# Designing a nanobody against a lipoyl-binding domain

The target is a bacterial lipoyl-binding domain-containing protein.

Target sequence: MAIVEIPAPMTGSIKELLVAVGDSVTEGQELLFLESMKMEIPVESPSAGTITEILVEPPQPVDEGALLIRLEA

Starting nanobody, numbered sequentially rather than by an antibody scheme: DVQLVESGGGLVQAGGSLRLSCAASGFKFSSSSMYWGRQAPGKGREWVSGILGRRGRIAYASSVKGRFTISRDNAKNTLYLQMNNLKPEDTALYYCAKISLDPDYKLYWGQGTQVTVSS

In silico complex, binder last:
């Protein structure tokens, strides 16, 4: 029963969203791909939970630390 | 604490080979995405290769594909980069990296190991 916030681990741009608001996810599940320095980096969920917000959309540039997704664990 | 310690750099002639190692501790290595990056003098840092996500997908930058091979040994908590057919443009400080889910979901870099390729 906690809100988990998932920030960008590095500067890049949003390449592809893999989940939608309302989806159930598991620990380690890939949530989106971030393109950074010409490589696609998976951003993974730190825990199981339900996606409550997606704050970005491709092709959106993001800085390291920008909030991408909230989920309820 | 997350610790990443790179080694294996050095001076090598063009066409030569080096193998880099990254000793990792302070996290669950076998389930982590692991990366190599590099930074040439006066340039920005770039990704070289990674073992990505739960499925362990392997990716390479186009400039190194076919010449570099990433691997890991989960029993030794060690990431490797085998670099063959080295070129002067491969000269850089090479870094091991990982994304930590605890505490801050942040990218952690090692201190780097220097690779210098002479013509």
């Amino acid at each position: 029963m906690a809100i988990v916030e998932i920030p960008a681990p590095m500067t890049g741009s949003i390449k592809e969203l893999l989940v939608a608001v309302g989806d159930s996810v598991t620990e380690g599940q890939e949530l989106l791909f971030l393109e950074s320095m010409k490589m696609e980096i998976p951003v993974e969920s730190p825990s199981a939970g339900t996606i409550t917000e997606i704050l970005v959309e491709p092709p959106q540039p993001v800085d390291e630390g920008a909030l991408l997704i909230r989920l309820e664990a | 604490d997350v610790q990443l310690v790179e080694s294996g750099g050095g001076l090598v002639q063009a066409g030569g080979s080096l193998r880099l190692s990254c000793a990792a501790s302070g996290f669950k290595f076998s389930s982590s995405s692991m990366y190599w990056g590099r930074q040439a003098p006066g340039k920005g840092r770039e990704w070289v290769s990674g073992i990505l996500g739960r499925r362990g997908r392997i990716a390479y930058a186009s400039s190194v594909k076919g010449r570099f091979t990433i691997s890991r040994d989960n029993a030794k908590n060690t990431l490797y980069l085998q670099m063959n057919n080295l070129k002067p443009e491969d000269t850089a400080l090479y870094y091991c990296a990982k994304i930590s889910l605890d505490p801050d979901y942040k990218l952690y870099w090692g201190q780097g190991t220097q690779v210098t390729v002479s013509s």

All structures and outcomes here are computed rather than measured, with each effect judged by comparing predicted interfaces.

## Trial 1: Ser33→His + Gly53→Asn + Tyr105→Ile

Problem: What happens when the starting design, our first reference, takes larger residues in CDR1 and CDR2 and gives up a CDR3 ring?

Solution: It ranks worse, so the reference stays. Binder Tyr105 lies against target Ile6, Pro7, Pro9 and Val43 and hydrogen-bonds to the Glu44 backbone. Losing that may matter, but the variant cannot be placed reliably, so its contacts are unknown.

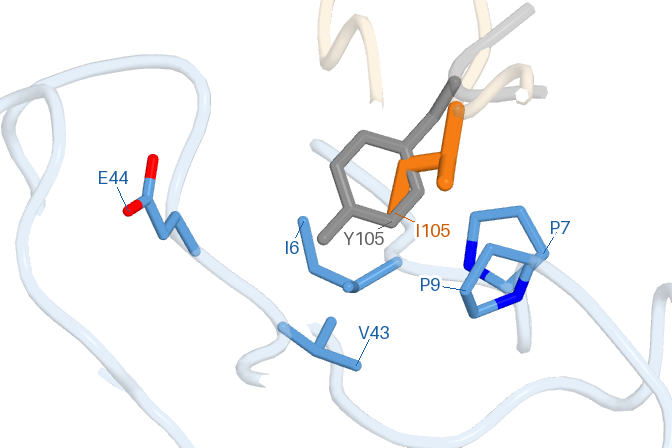
Tyr105→Ile beside target Ile6, Pro7 and Pro9, with the old side chain gray, the new one orange and target residues blue. Only one of the repeated predictions is pictured each time, with dashes for its possible hydrogen bonds; the text goes by what most predictions agree on, which may be fewer bonds.

## Trial 2: Arg54→Ile + Asp102→Gly

Problem: Does it matter if CDR2 and CDR3 each lose a charge?

Solution: The ranking hardly moves, and the reference is kept. Binder Ile54 still touches target Gly28 but lacks the arginine's hydrogen bonds to Glu27 and Glu44, which suggests they are dispensable. Neither residue at binder position 102 makes a lasting contact.

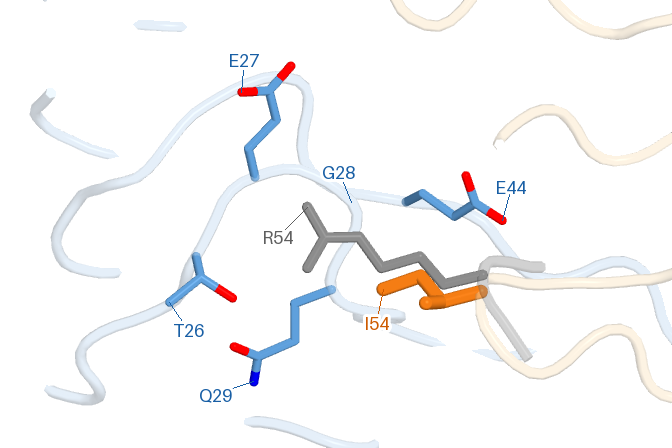
Arg54→Ile near target Glu27, Gly28 and Glu44.

## Trial 3: Ser33→Asp + Leu52→Phe

Problem: How does the binder fare with an acid in CDR1 and an aromatic ring in CDR2?

Solution: It ranks far worse, and no dependable pose emerges. In the reference, binder Ser33 grazes target Glu44 and Leu52 rests on target Pro42. Repulsion between acids or crowding by the ring could be responsible.

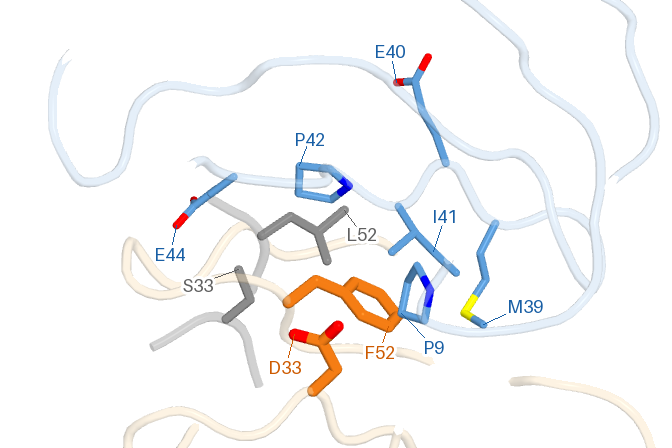
Ser33→Asp + Leu52→Phe near target Ile41, Pro42 and Glu44.

## Trial 4: Arg54→Ile + Leu101→Phe + Asp102→Gly

Problem: What if a CDR3 phenylalanine joins the replacements of trial 2?

Solution: This design ranks better and becomes the reference. Since the other two replacements were neutral together, Phe101 probably supplies the gain. Binder Leu101 touched target Pro46, whereas the broader ring lies on Val43 and Glu44. Binder Tyr105 gives up its Val43 contact and its hydrogen bond to Glu44.

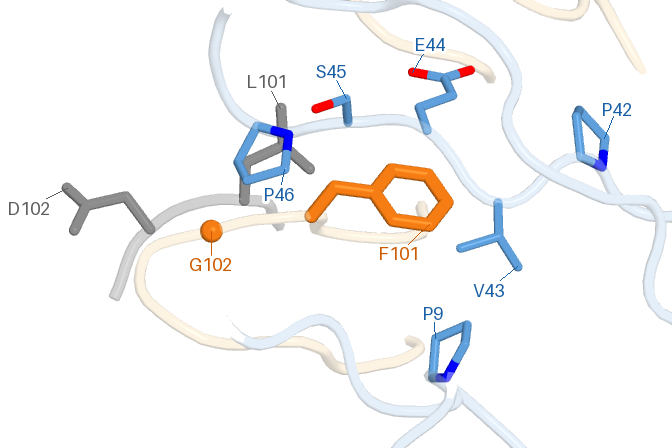
Leu101→Phe + Asp102→Gly with target Val43, Glu44 and Pro46.

## Trial 5: Met34→Trp + Phe101→Arg + Tyr105→Leu

Problem: What comes of trading two CDR3 rings for arginine and leucine while enlarging a CDR1 residue?

Solution: The result ranks far worse. Binder Arg101 forms a salt bridge with target Glu44 in place of the ring's packing, apparently a poor exchange. Leu105 keeps the contacts with target Ile6 and Pro7 and adds Pro46. Binder position 34 stays off the interface, though its added bulk could also matter.

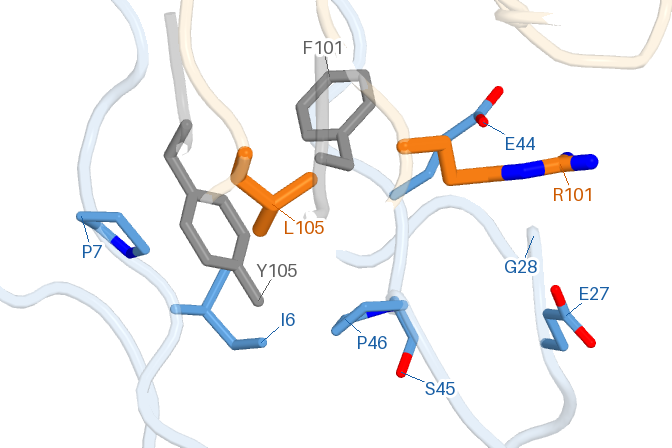
Phe101→Arg + Tyr105→Leu with target Ile6, Pro7, Glu44 and Pro46.

## Trial 6: Leu52→His + Tyr105→Ile

Problem: How do a polar ring in CDR2 and a branched aliphatic residue in CDR3 compare with the reference?

Solution: They rank worse. Binder His52 touches target Pro42 as leucine did, while position 105 shifts from target Ile6 and Pro7 to Pro7 and Pro9. These modest changes do not clearly explain the decline.

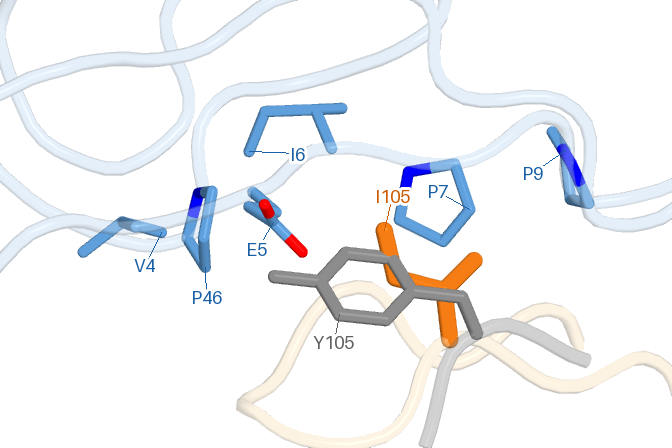
Tyr105→Ile with target Ile6, Pro7 and Pro9.

## Trial 7: Tyr35→Arg + Tyr105→Arg + Leu107→Val

Problem: What happens when tyrosines in CDR1 and CDR3 become arginines and a CDR3 leucine shortens?

Solution: The variant ranks far worse, and its placement is uncertain. In the reference, these binder positions cover target Met39, Ile41, Ile6, Pro7 and Met10. Such a nonpolar surface probably offers charged side chains little in return for the water they shed.

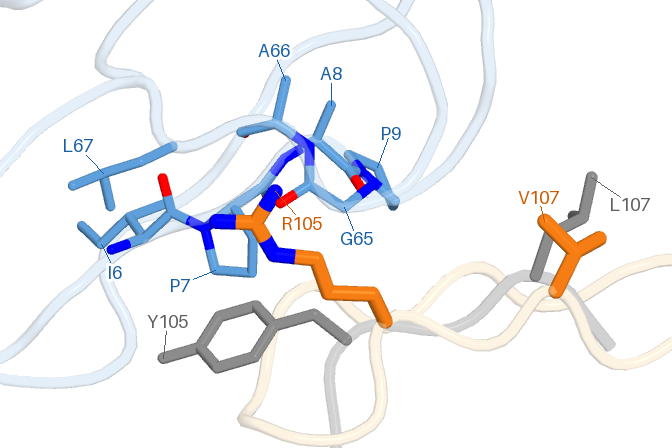
Tyr105→Arg + Leu107→Val, overlaid on the reference's pose, near target Ile6, Pro7 and Pro9.

## Trial 8: Phe101→Trp + Tyr105→Ser

Problem: What if one CDR3 aromatic grows while another becomes small and polar?

Solution: The pair ranks far better and is carried forward. Binder Trp101 keeps target Val43 and Glu44 and also reaches Pro9. Ser105 leaves target Ile6, touches Pro7 and Pro9, and hydrogen-bonds to the Pro7 backbone, while binder Pro103 now meets target Val4. Serine may make room for the larger ring, but neither replacement is tested alone.

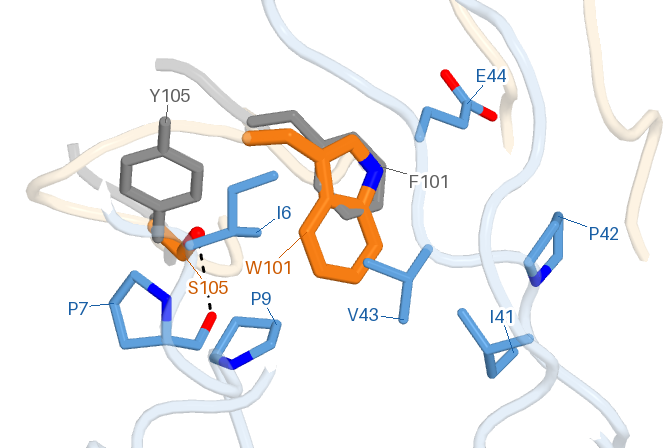
Phe101→Trp + Tyr105→Ser with target Pro7, Pro9, Val43 and Glu44.

## Trial 9: Leu52→Thr + Leu107→Val

Problem: What does shortening a leucine in each of CDR2 and CDR3 do?

Solution: The design ranks better, giving a new reference. Binder position 52 moves from target Pro42 to Glu44, and position 107 from target Met10 to Pro9. Binder Tyr35 regains target Met39, and Ile54 reaches target Glu27. The smaller side chains may together let the loops settle more closely.

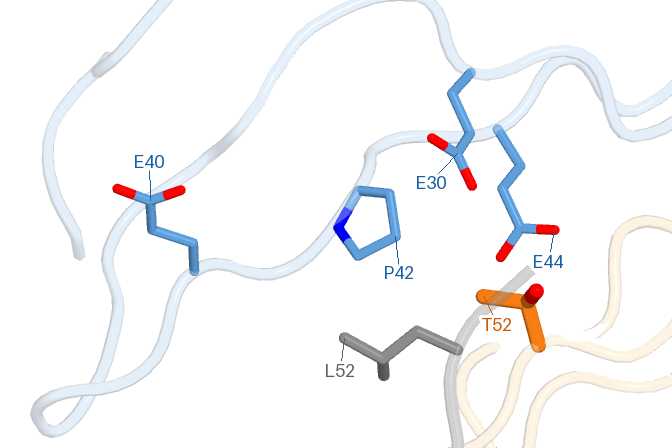
Leu52→Thr near target Pro42 and Glu44.

## Trial 10: Trp101→Ile + Ser105→Leu

Problem: How do aliphatic side chains perform at these two CDR3 positions?

Solution: They rank far worse. In the reference, binder Trp101 spans target Pro9, Ile41, Val43 and Glu44 and hydrogen-bonds to Glu44; Ile101 reaches only Glu44 and Pro46. Leu105 still touches target Pro7 and Pro9 but loses serine's hydrogen bond. Hydrophobicity alone seems insufficient here.

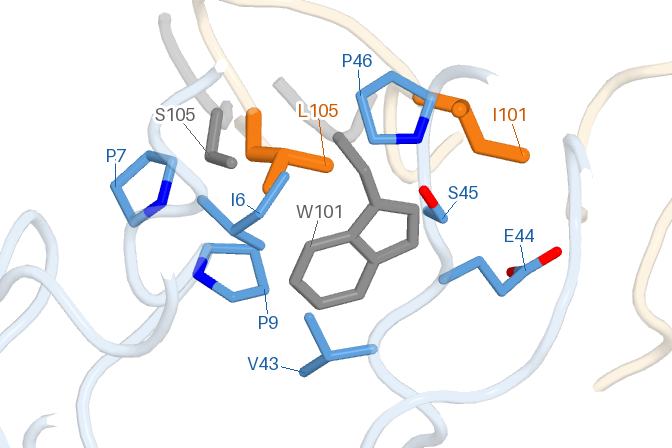
Trp101→Ile + Ser105→Leu with target Pro7, Pro9, Glu44 and Pro46.

## Trial 11: Thr52→Lys + Pro103→Tyr

Problem: What follows from a positive charge in CDR2 and a tyrosine in CDR3?

Solution: The combination ranks worse. Binder Lys52 trades threonine's contact with target Glu44 for a salt bridge to Glu30 and a hydrogen bond to the Gly28 backbone. Tyr103 exchanges packing on target Val4 for a backbone hydrogen bond with Glu5. Binder Ile54 also leaves target Glu27 and Gly28, so the new bonds may not repay the lost packing.

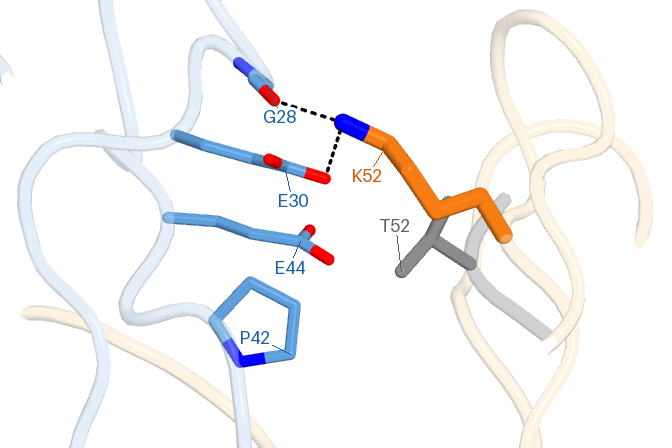
Thr52→Lys near target Gly28, Glu30 and Glu44.

## Trial 12: Trp101→Ile + Ser105→Tyr

Problem: What if isoleucine at CDR3 position 101 is paired with the original tyrosine at 105?

Solution: This ranks worse than the reference. Binder Ile101 retains only target Glu44, and Tyr105 covers target Ile6, Pro7 and Pro46 without serine's hydrogen bond. The drop is smaller than in trial 10, suggesting that tyrosine partners Ile101 better than leucine does.

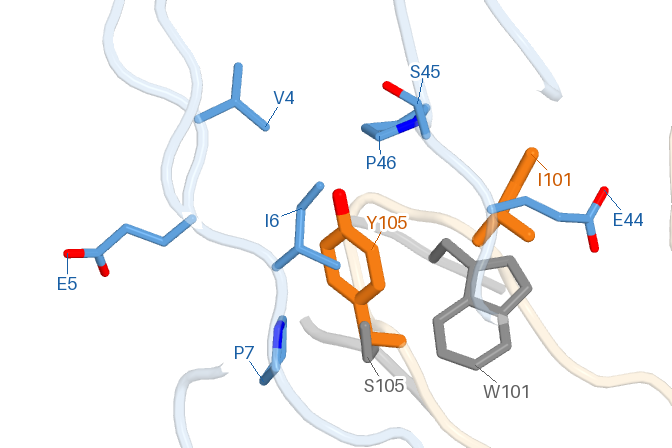
Trp101→Ile + Ser105→Tyr with target Ile6, Pro7, Glu44 and Pro46.

## Trial 13: Ser105→Tyr + Lys106→Asp + Val107→Leu

Problem: With Trp101 in place, what is the effect of restoring two CDR3 residues and reversing the charge between them?

Solution: The design ranks far worse. Binder Tyr105 hydrogen-bonds to the backbone of target Glu44 instead of Pro7, and Leu107 returns from target Pro9 to Met10. Asp106 loses lysine's faint contact with target Pro9. Binder Trp101 shifts from target Ile41 to Pro42, hinting that the large rings compete, though the charge reversal may contribute.

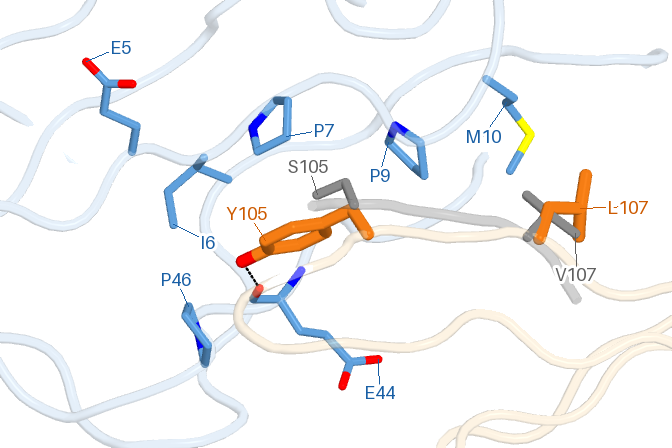
Ser105→Tyr + Val107→Leu with target Pro7, Pro9, Met10 and Glu44.

## Trial 14: Ser33→His + Trp101→Met + Ser105→Met

Problem: How does the binder respond to a CDR1 histidine and two flexible methionines in CDR3?

Solution: It ranks far worse, with no trustworthy pose to inspect. All three replaced residues form hydrogen bonds in the reference: Ser33 and Trp101 to target Glu44, and Ser105 to target Pro7. Disrupting these is a plausible cause.

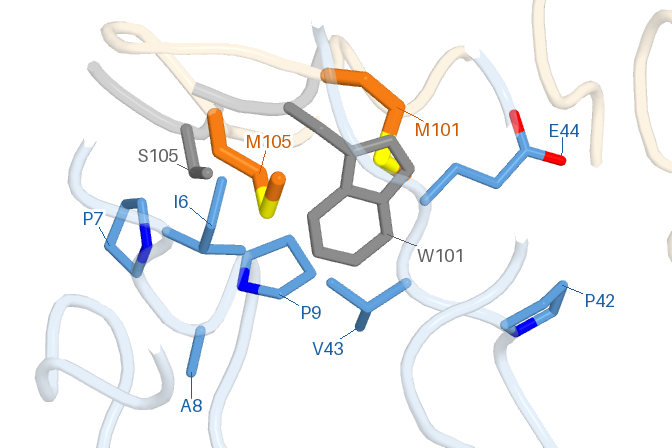
Trp101→Met + Ser105→Met near target Pro7, Pro9, Val43 and Glu44.

## Trial 15: Ser33→Lys + Lys106→Thr

Problem: What happens when CDR1 gains a lysine near the target's acids and CDR3 loses one?

Solution: The variant ranks far worse. Binder Lys33 replaces serine's hydrogen bond to target Glu44 with salt bridges to Glu30 and Glu44, while position 106 remains marginal. However, binder Thr52, Ile54 and Arg55 lose target Glu44, Glu27 and Gln29, respectively. The long lysine may be displacing CDR2.

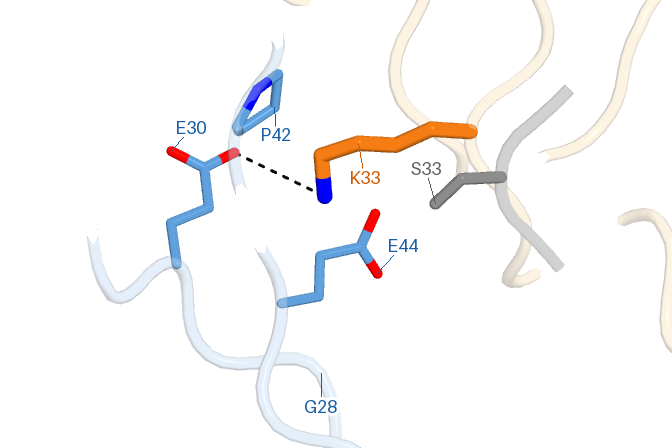
Ser33→Lys near target Glu30, Pro42 and Glu44.

## Trial 16: Gly50→Ser + Ser105→Lys

Problem: How do a small CDR2 side chain and a long, charged CDR3 one change the ranking?

Solution: Together they rank far worse. Binder Ser50, like glycine, only brushes target Met39. Lys105 keeps target Pro7 but loses the hydrogen bond and the Pro9 contact. Binder Pro103 and Val107 also leave target Val4 and Pro9, suggesting a disturbed CDR3.

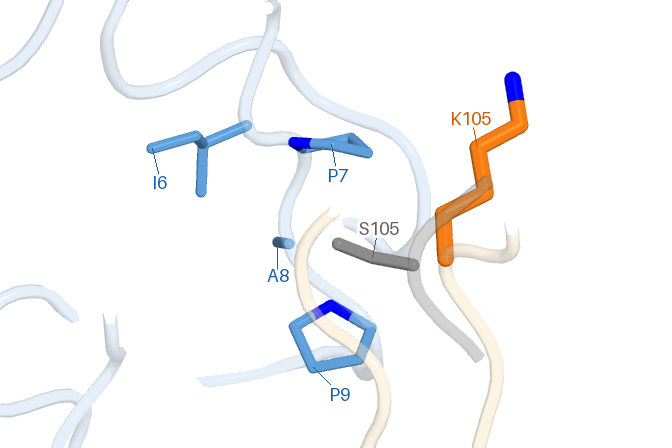
Ser105→Lys beside target Pro7 and Pro9.

## Trial 17: Gly50→Ile + Arg57→Gly + Val107→Phe

Problem: What results from adding nonpolar bulk to CDR2 and CDR3 while removing a CDR2 arginine?

Solution: This design ranks far worse. Binder Ile50 gains target Pro42, but Gly57 forfeits the salt bridge to target Glu30, and position 107 moves from target Pro9 to Met10. Framework Trp47 loses its packing against target Ser36 and Ile41. Any of the three replacements could contribute.

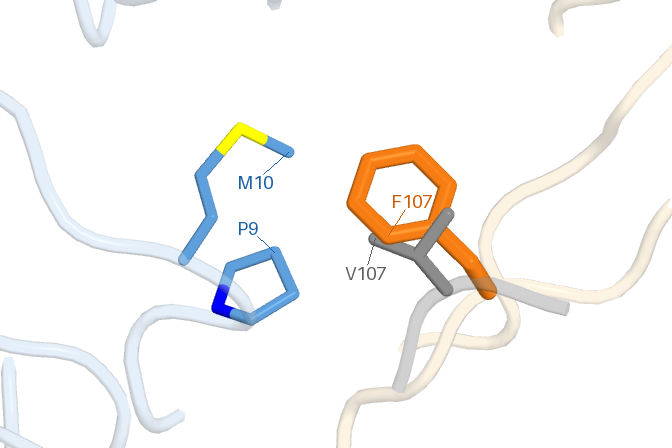
Val107→Phe beside target Pro9 and Met10.

## Trial 18: Trp101→Asn + Pro103→Leu

Problem: What if CDR3 exchanges its tryptophan for a small amide and its proline for leucine?

Solution: The pair ranks far worse. Binder Asn101 merely skims target Glu44 and Pro46 where tryptophan packed broadly, and Leu103 loses target Val4. The loop probably suffers from reduced coverage, and perhaps from losing proline's rigidity.

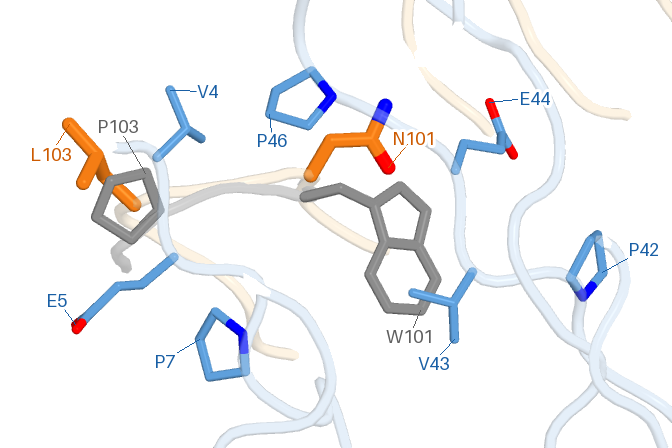
Trp101→Asn + Pro103→Leu near target Val4, Val43, Glu44 and Pro46.

## The resulting design

The best design is the reference from trial 9, which ranks far better than the start and has a confidently predicted interface. It carries Leu52→Thr + Arg54→Ile + Leu101→Trp + Asp102→Gly + Tyr105→Ser + Leu107→Val.

Final sequence: DVQLVESGGGLVQAGGSLRLSCAASGFKFSSSSMYWGRQAPGKGREWVSGITGIRGRIAYASSVKGRFTISRDNAKNTLYLQMNNLKPEDTALYYCAKISWGPDSKVYWGQGTQVTVSS

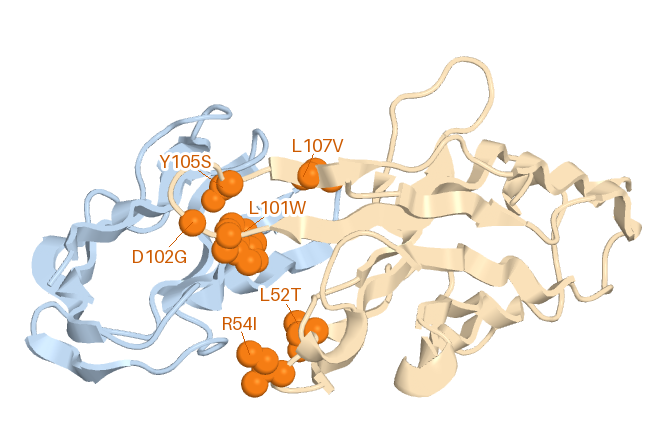
The final complex, with the target pale blue, the binder pale orange and side chains that differ from the start as orange spheres.

## What this target wants from a binder

In CDR3, the predictions favor a large aromatic at 101 paired with a small hydrogen-bonding residue at 105. Trp101 covers target Pro9, Ile41 and Val43 and bonds to Glu44, while Ser105 bonds to the target's Pro7 backbone. Compact, nonpolar Pro103 and Val107 add contacts with target Val4 and Pro9.

Near target Glu44, the favored design has the small polar residues Ser33 and Thr52, and its Arg57 pairs with target Glu30. The binder's aromatic Tyr35 and Trp47 together cover target Met10, Met37, Met39 and Ile41, although Trp47 itself is never varied.

The predictions disfavor designs that replace the aromatic at 101 with a nonaromatic residue, enlarge Ser33 or Ser105, or put charges against the nonpolar patches. Those gaining salt bridges at the expense of packing also rank worse. Because the replacements come in groups, these preferences apply most safely to combinations.